Tuning a nanobody against a DUF2283 protein

The target is a bacterial DUF2283 domain-containing protein: MKPLKVTYDGEANAAYIYLTDPQVQPKSAYTYPCDPIAVDGMINLDFDRSGVLIGIEVLAADSKLPPFLLESAERIDRKGS

The starting nanobody, numbered sequentially rather than by an antibody scheme: QVQLVESGGGLVQAGGSLRLSCAASGRTSRINAMGWYRQAPGKQRELVAAINRDGSTEYGDFVKGRFTISRGNAKNTVYLQMNSLSVEDTAVYYCAAMARIRPFYNLSNPNDYHYWGQGTQVTVSS

Predicted starting complex, target first:
């Protein structure tokens, strides 16, 4: 069983949780924004054309995700443009 | 943070042309895609044109070859050349940019874009 991939951009304070194999590159068919007031920020759910959840985008990540997840995430904010 | 500043909007007669510009500043190396959306009163924002980092483009169905999106050379500037304008093109045009954090994105989904300009009015009179 492969662990789930999580990426984190510390400068933007945003994280992405992959719910598919990263080697499979499905196209997001639609994105559902969770109620920004209810979740105190922006959490977006990405679905493919079949309605399968393929990823979760978390803004304000340091207040929405536990520290252990962010510490283990792949950092994308420190490598070049 | 990324800031987007639109320019080039205004009043134009039907059949005329306008060129919109959008300049991105700030942490622009984190941008994966840029584009243009429009919103007319009482309608939802809809894709006009978008361009990926790799140069591939997508247009809204209503464009029908009349508009062209392009990017400045080494700059984070995008342009929208709008030709053969009609009254139905009257709207506020917004520049939008998408951060690299999104690995699975749809250029035509406004919820995938993280940064938005304040909008520029385009008014087409007959």
């Amino acid at each position: 069983m492969k662990p789930l991939k999580v990426t984190y951009d510390g400068e933007a304070n945003a994280a992405y949780i992959y719910l598919t194999d990263p080697q499979v590159q499905p196209k997001s068919a639609y994105t559902y924004p969770c109620d920004p007031i209810a979740v105190d920020g922006m959490i977006n759910l990405d679905f493919d054309r079949s309605g399968v959840l393929i990823g979760i985008e978390v803004l304000a990540a340091d207040s929405k995700l536990p520290p252990f997840l962010l510490e283990s995430a792949e950092r994308i904010d420190r490598k070049g443009s | 943070q990324v800031q987007l500043v639109e320019s080039g909007g205004g009043l134009v007669q039907a059949g005329g042309s306008l060129r919109l510009s959008c300049a991105a500043s700030g942490r622009t190396s984190r941008i994966n895609a840029m584009g243009w959306y429009r919103q007319a009163p009482g309608k939802q924002r809809e894709l006009v044109a978008a361009i990926n980092r790799d140069g591939s483009t997508e247009y809204g169905d209503f464009v029908k070859g009349r508009f062209t999106i392009s990017r400045g050379n080494a700059k984070n500037t995008v342009y929208l050349q709008m030709n053969s304008l009609s009254v139905e093109d009257t709207a506020v045009y917004y520049c939008a940019a998408m951060a690299r954090i999104r690995p699975f994105y749809n250029l035509s989904n406004p919820n995938d874009y993280h940064y938005w300009g304040q909008g520029t009015q385009v008014t087409v009179s007959s």

Every structure and binding outcome here is a computed prediction, with no experimental measurement behind it.

Mutant 1. Problem: I101L moves a side-chain branch in the binder's CDR3 loop. The starting design, our reference for comparison, has no reliable pose, so the contacts of I101 are unknown. Does the mutant gain or lose predicted affinity? Solution: It loses predicted affinity, and I101 stays. The mutant cannot be placed reliably either, so no contacts explain the preference between these similarly greasy residues.

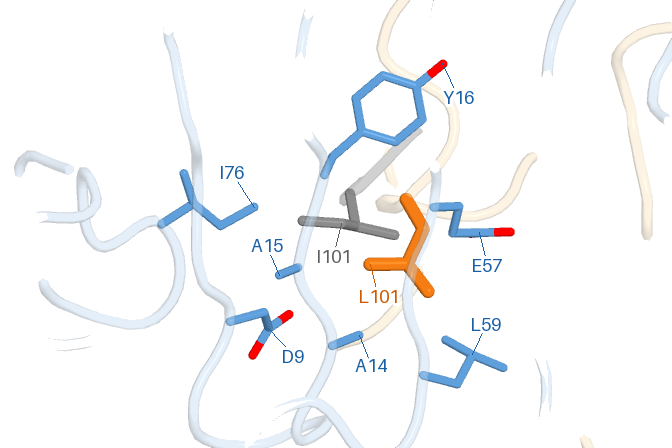
Binder edit I101L, with the old side chain in gray, the new one in orange, and target residues including A14, A15 and Y16 in blue. These views use one predicted model apiece and draw its polar contacts as dashes; a bond that most other predictions lack is treated as absent in the text.

Mutant 2. Problem: N109R replaces a small, neutral CDR3 amide, whose partners are unknown, with a long, positive side chain. If this were the only difference from the reference, would binding remain the same? Solution: No, it is predicted to decrease, and the edit is dropped. The pose remains uncertain, so we cannot tell whether size or charge is responsible.

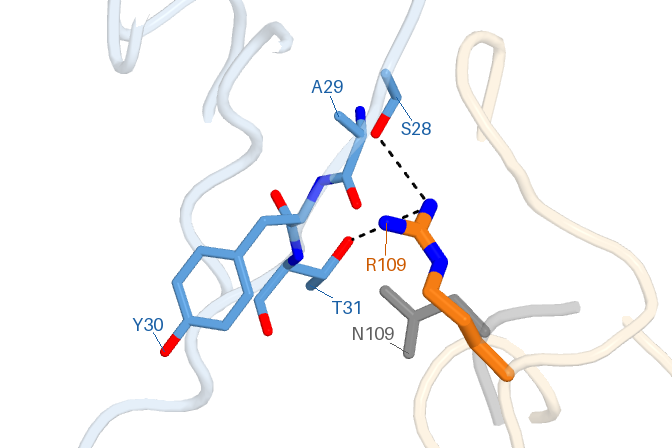
Binder edit N109R with target residues S28, A29, Y30 and T31.

Mutant 3. Problem: P103Y puts a large aromatic residue in place of a CDR3 proline with no established contacts. Could you tell me whether it improves affinity? Solution: No, predicted affinity drops, and P103 stays. No trustworthy pose emerges. Proline restricts the backbone, so one possibility is that the loop loses a useful bend.

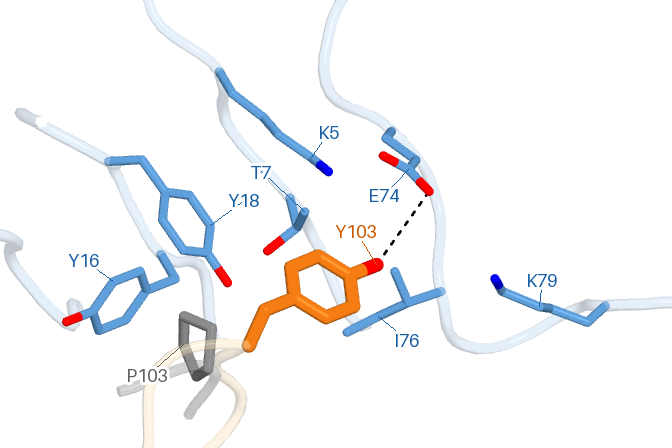
Binder edit P103Y with target residues including T7, Y16 and Y18.

Mutant 4. Problem: N106D gives a CDR3 residue a negative charge while preserving its shape. What N106 touches is unclear. Before this goes on the order sheet, does it hurt binding? Solution: Yes, modelled binding suffers, and the reference stands. Charge is the natural suspect, but without a dependable pose no target residue can be blamed.

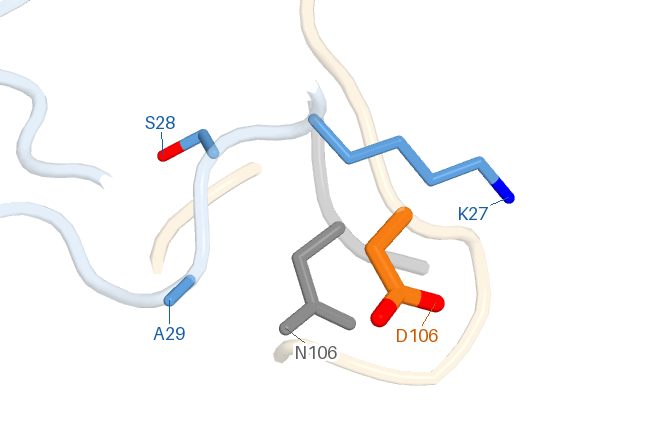
Binder edit N106D with target residues K27, S28 and A29.

Mutant 5. Problem: F104W enlarges a CDR3 aromatic ring whose position on the target is unresolved. Would it compromise the binder's hold? Solution: Yes, the predicted hold weakens, so F104 is kept. The tryptophan has no credible placement either, which leaves the loss unexplained.

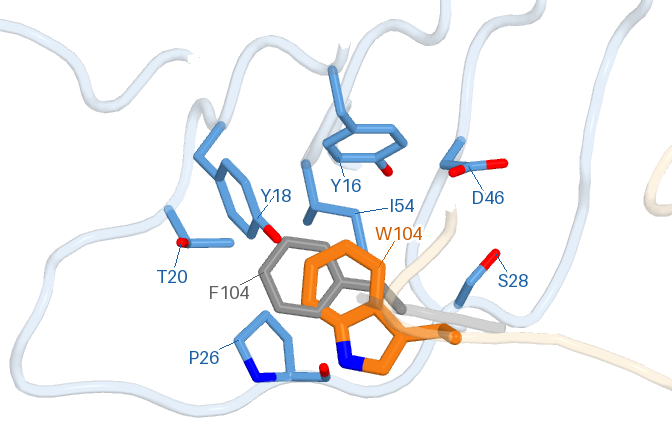
Binder edit F104W with target residues including Y16, Y18, T20 and I54.

Mutant 6. Problem: D112N turns a CDR3 carboxylate, with no known partner, into a neutral amide. Is affinity gained or lost? Solution: Predicted affinity is gained, and this mutant becomes the reference. The binder now has a pose worth interpreting, in which N112 hydrogen-bonds to T31 on a target strand. The target's acidic D46 lies nearby, so removing a negative charge may relieve repulsion. An amide can also donate a hydrogen bond, which a carboxylate cannot.

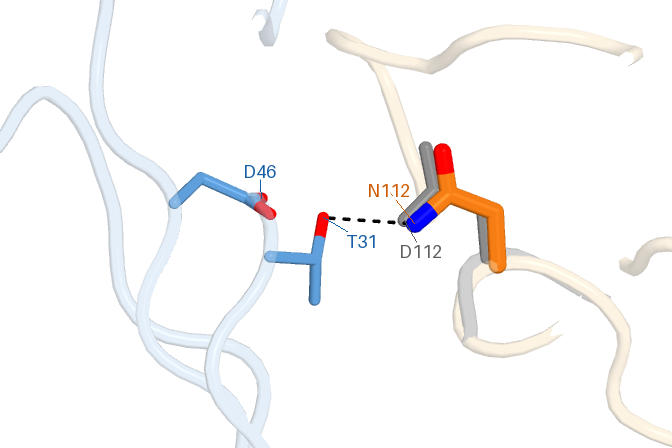
Binder edit D112N with target residues T31 and D46.

Mutant 7. Problem: R27N shortens and neutralizes a CDR1 arginine that lies against E11, in a target loop, and forms a salt bridge with it. With only this difference, would binding remain the same? Solution: Yes, it is predicted to stay about the same, and the edit is not carried forward. N27 hydrogen-bonds to E11, and the binder's R30 now also rests against that glutamate. These contacts may compensate, or the salt bridge may be worth little in the first place.

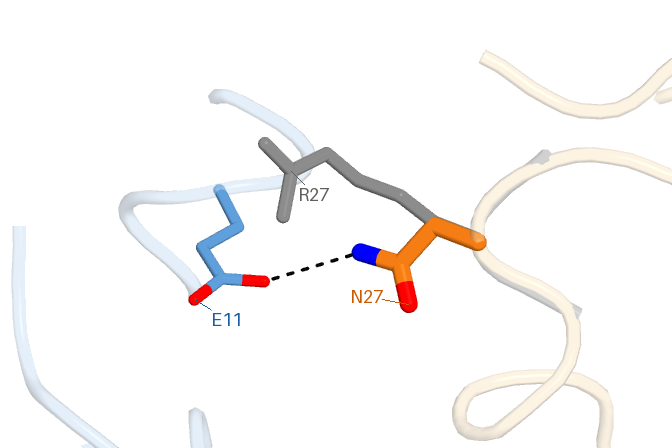
Binder edit R27N with target residue E11.

Mutant 8. Problem: A99L adds hydrophobic bulk near the start of CDR3, where the alanine makes no consistent contact with the target. Can you say whether it improves affinity? Solution: Yes, predicted affinity improves greatly, and A99L joins D112N in the reference. L99 only grazes A12 in a target loop, which seems too little to explain so large a gain. Leucine may help support the shape of CDR3, though the contacts do not establish that.

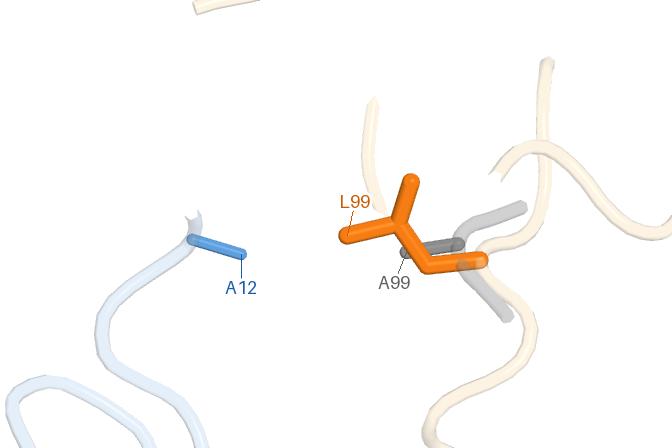
Binder edit A99L with target residue A12.

Mutant 9. Problem: P103L replaces the CDR3 proline, which in the reference sits against the target's strand residues Y16 and Y18. Before we order it, does it hurt binding? Solution: Yes, predicted binding suffers, and proline stays. L103 still meets Y18 and adds a backbone hydrogen bond to it, but leaves Y16. The binder's I101 loses target A15 and Y16, and its R102 loses a hydrogen bond to target T31. New contacts from binder R102, F104 and N106 to target Y16, Q25 and S28, respectively, apparently fail to compensate. Proline probably helps hold its neighbours in position.

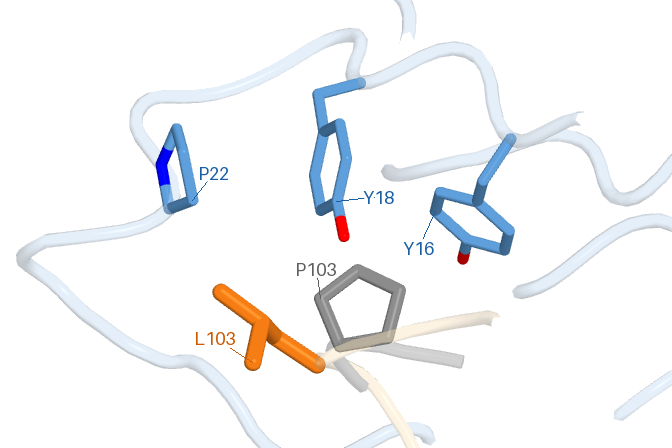
Binder edit P103L with target residues Y16, Y18 and P22.

Mutant 10. Problem: F104W returns, this time alongside D112N and A99L. In this reference, F104 nestles among the target's Y16, Y18, T20, P26 and I54. Would the larger ring compromise the hold? Solution: Unlikely; the predicted hold stays about the same, and the reference keeps F104. W104 touches the same residues, while binder N111 picks up target P33 and binder H114 picks up target E57. The pocket seems to accept tryptophan without rewarding it. Comparison with mutant 5 suggests that this tolerance depends on the rest of the loop.

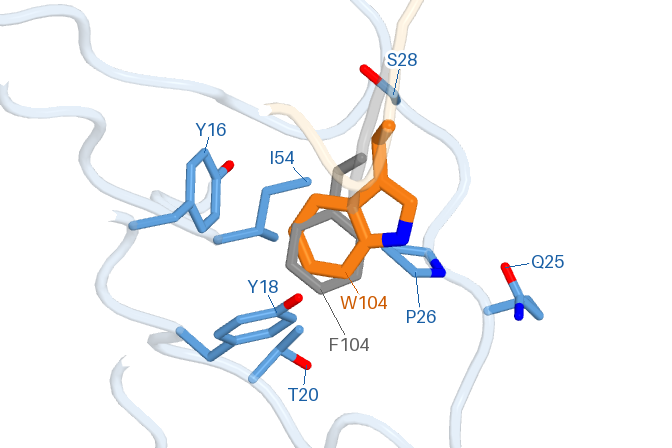
Binder edit F104W with target residues including Y16, Y18, P26 and I54.

Mutant 11. Problem: R100F exchanges a CDR3 arginine that just brushes I76, in a target loop, for a hydrophobic ring. Does the mutant gain or lose affinity? Solution: Neither; predicted affinity is essentially unchanged, and R100 stays. F100 makes similarly faint contact with I76. A greasy side chain generally pays off when it is buried, and this one probably covers too little of the target to matter.

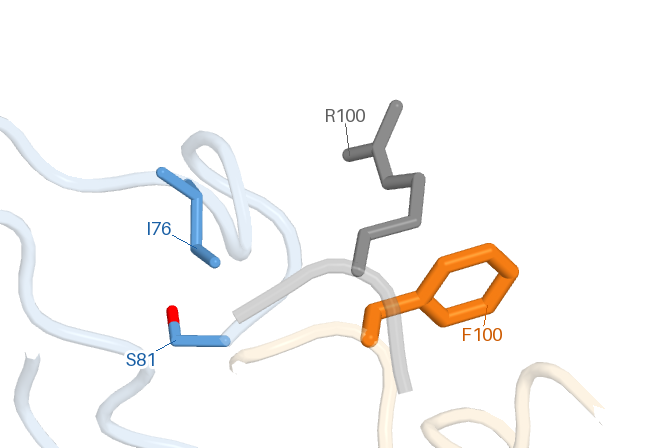
Binder edit R100F with target residues I76 and S81.

Mutant 12. Problem: F104L puts a smaller, aliphatic side chain in place of the ring that contacts the target's Y16, Y18, T20, P26 and I54. If nothing else changed, would binding remain the same? Solution: No, it is predicted to decrease sharply, and the edit is discarded. The binder no longer settles into a reliable pose. Hydrophobicity alone seems insufficient here, perhaps because leucine lacks a broad, flat face to present to the tyrosines.

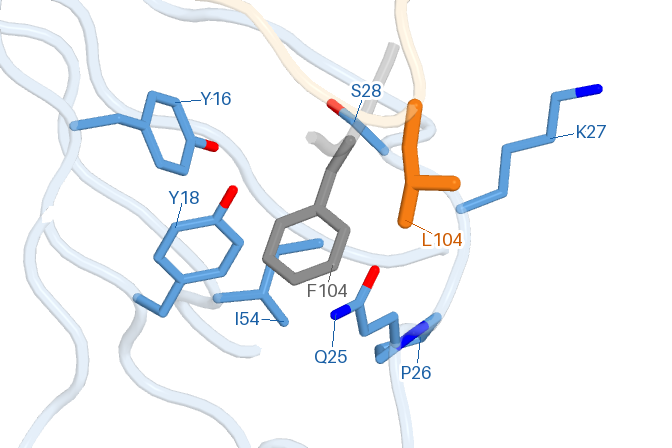
Binder edit F104L with target residues including Y16, Y18, P26 and I54.

Mutant 13. Problem: N112R replaces the CDR3 amide that hydrogen-bonds to target T31 with a long, positive side chain. Could you tell me whether affinity improves? Solution: No, predicted affinity drops steeply, and N112 is retained. The pose becomes too uncertain to read contacts from. If the gain from D112N came simply from a more positive charge, arginine should help too. The position more likely favors a compact, neutral hydrogen-bonding group.

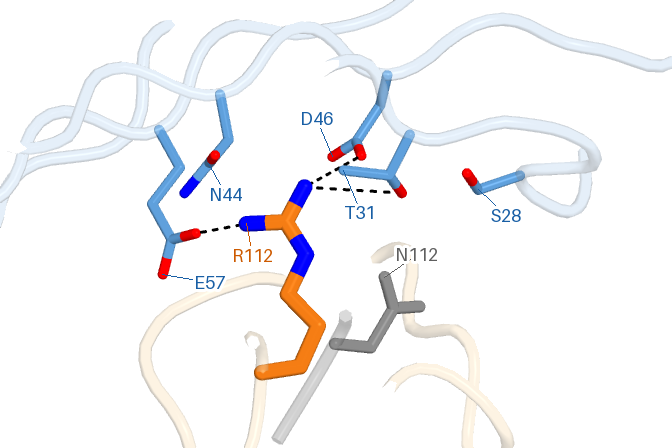
Binder edit N112R with target residues including T31, D46 and E57.

Mutant 14. Problem: F104N puts a small polar amide where the phenyl ring lies among target Y16, Y18, T20, P26 and I54. Before it joins the order sheet, does it hurt binding? Solution: Yes, modelled binding suffers badly, and F104 stays. N104 leaves the tyrosines and I54, hydrogen-bonds to the target backbone at Q25 and P26, and leans on target K27. The binder's R102 trades its T31 hydrogen bond and E57 packing for contact with target Y16 and D46, while its I101 reaches target D9. The new polar contacts are presumably a poor substitute for a buried ring.

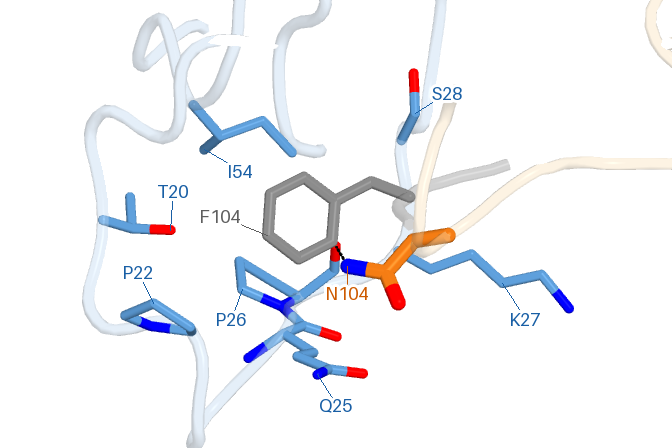
Binder edit F104N with target residues including Q25, P26 and K27.

Mutant 15. Problem: F104I replaces that same ring, seated against the target's tyrosines, T20, P26 and I54, with a hydrophobic side chain that branches close to the backbone. Would it compromise the hold? Solution: Yes, the predicted hold is far weaker, and the reference is unchanged. I104 touches target P26, K27, S28 and I54, but misses Y16, Y18 and T20. Elsewhere, binder N109 gains a hydrogen bond to target T31, and binder N111 meets target P33. Losing the tyrosines is the likely cost, consistent with only tryptophan matching phenylalanine in this background.

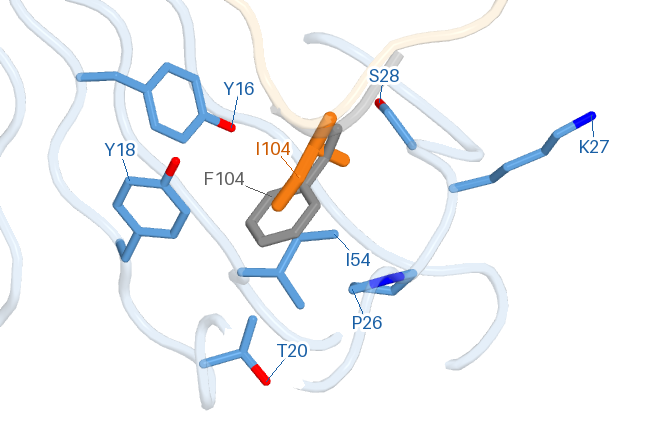
Binder edit F104I with target residues including P26, K27, S28 and I54.

Mutant 16. Problem: P103F swaps the proline resting on target Y16 and Y18 for an aromatic ring. Does the binder gain or lose affinity? Solution: It loses a great deal of predicted affinity, so P103 remains. F103 contacts target Y18, P22 and Q25, with a backbone hydrogen bond to Y18, but gives up Y16. The binder's I101 loses target A15 and picks up D9 and E57, while its R102 meets target Y16 and loses the T31 hydrogen bond. Tyrosine, leucine and phenylalanine all fall short here, suggesting that proline's compactness and rigidity matter more than extra surface.

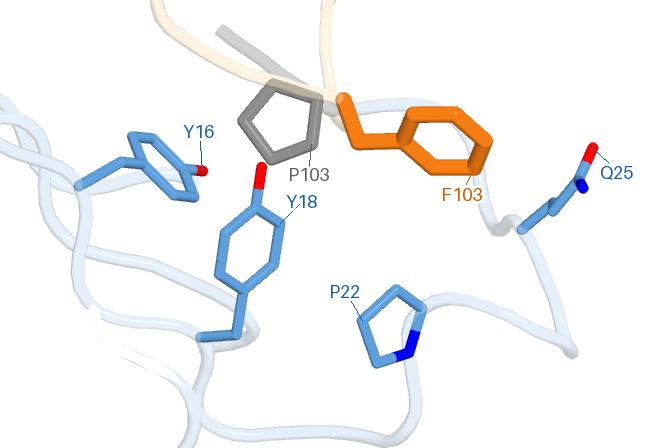
Binder edit P103F with target residues Y16, Y18, P22 and Q25.

Mutant 17. Problem: R100Y places a tyrosine where the CDR3 arginine skims target I76. Would you say it improves affinity? Solution: No, predicted affinity drops, and the edit is left behind. Y100 has no lasting contact with the target. It differs from the tolerated phenylalanine only by a hydroxyl group, and the contacts do not explain why that should matter.

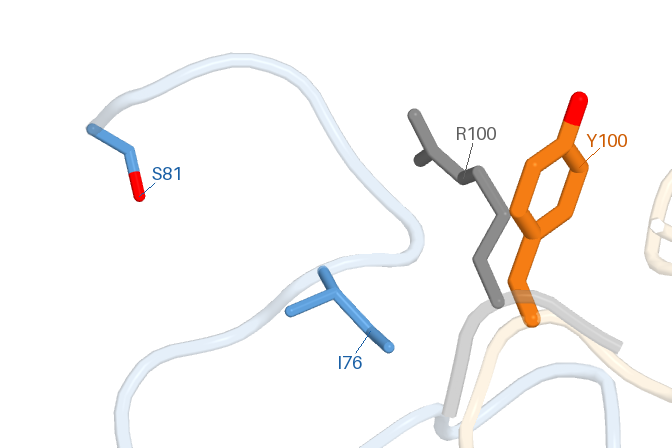
Binder edit R100Y with target residues I76 and S81.

Mutant 18. Problem: R27K keeps the positive charge of the CDR1 arginine that forms a salt bridge with target E11, but carries it on a smaller group. Would binding remain the same? Solution: No, it is predicted to increase, and R27K enters the reference. The binder's K27 makes only glancing contact with E11, so the contacts do not account for the gain. Together with R27N, this suggests that the salt bridge is dispensable.

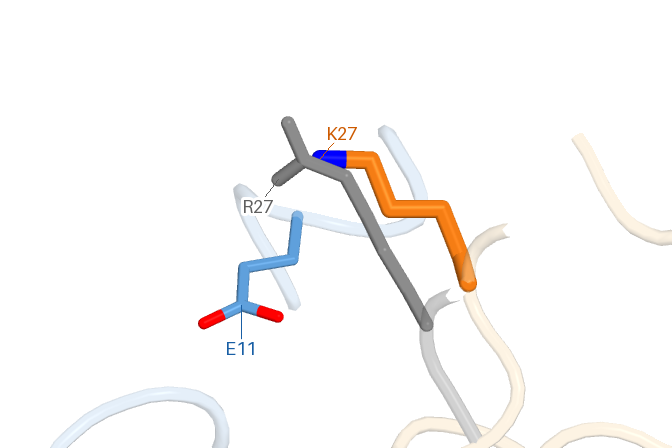
Binder edit R27K with target residue E11.

The best design overall is mutant 18, which carries R27K, A99L and D112N: QVQLVESGGGLVQAGGSLRLSCAASGKTSRINAMGWYRQAPGKQRELVAAINRDGSTEYGDFVKGRFTISRGNAKNTVYLQMNSLSVEDTAVYYCAAMLRIRPFYNLSNPNNYHYWGQGTQVTVSS

It is predicted to bind far better than the starting nanobody, although confidence in its modelled interface is only moderate.

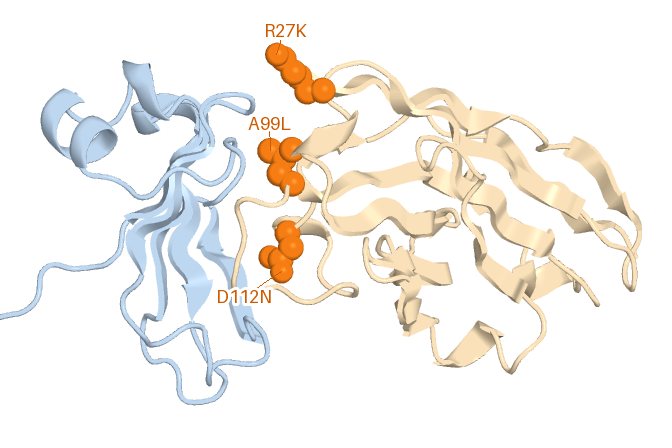
The whole final complex, with the target in pale blue, the binder in pale orange, and the side chains from R27K, A99L and D112N as orange spheres.

So what does this target want from a binder? The predictions favor an interface carried mostly by CDR3, with a hydrophobic stretch laid against the target's strands. The binder's I101 covers target A14, A15 and Y16, and its P103 lies against Y16 and Y18. Its F104 fits among those tyrosines and target T20, S28 and I54. Position 103 does best with proline, and position 104 with an aromatic ring, where tryptophan at best matches phenylalanine. Leucine is strongly favored over alanine at 99, beside target A12. Isoleucine beats leucine at 101, though that comparison lacks a reliable pose.

Polar contacts complete the modelled interface. The binder's R102, N111 and N112 hydrogen-bond to target T31, and a neutral amide is favored at 112. R102 also forms salt bridges with target D46 and E57, while binder H114 hydrogen-bonds to E57 and rests on target L59. From CDR1, R30 pairs with target D9, lies against E11, A12 and D77, and hydrogen-bonds to the backbone of I76. R30 and R102 appear well suited to this acidic surface, although no mutant tests them. At binder position 27, lysine is preferred to arginine despite making little contact.

The predictions argue against aliphatic or small polar residues at binder position 104, bulky replacements for proline at 103, and either aspartate or arginine at 112. With less structural explanation, they also disfavor R100Y, N106D and N109R. Above all, they favor keeping the binder's proline and aromatic ring seated on the target's Y16 and Y18, even when an edit offers new contacts elsewhere.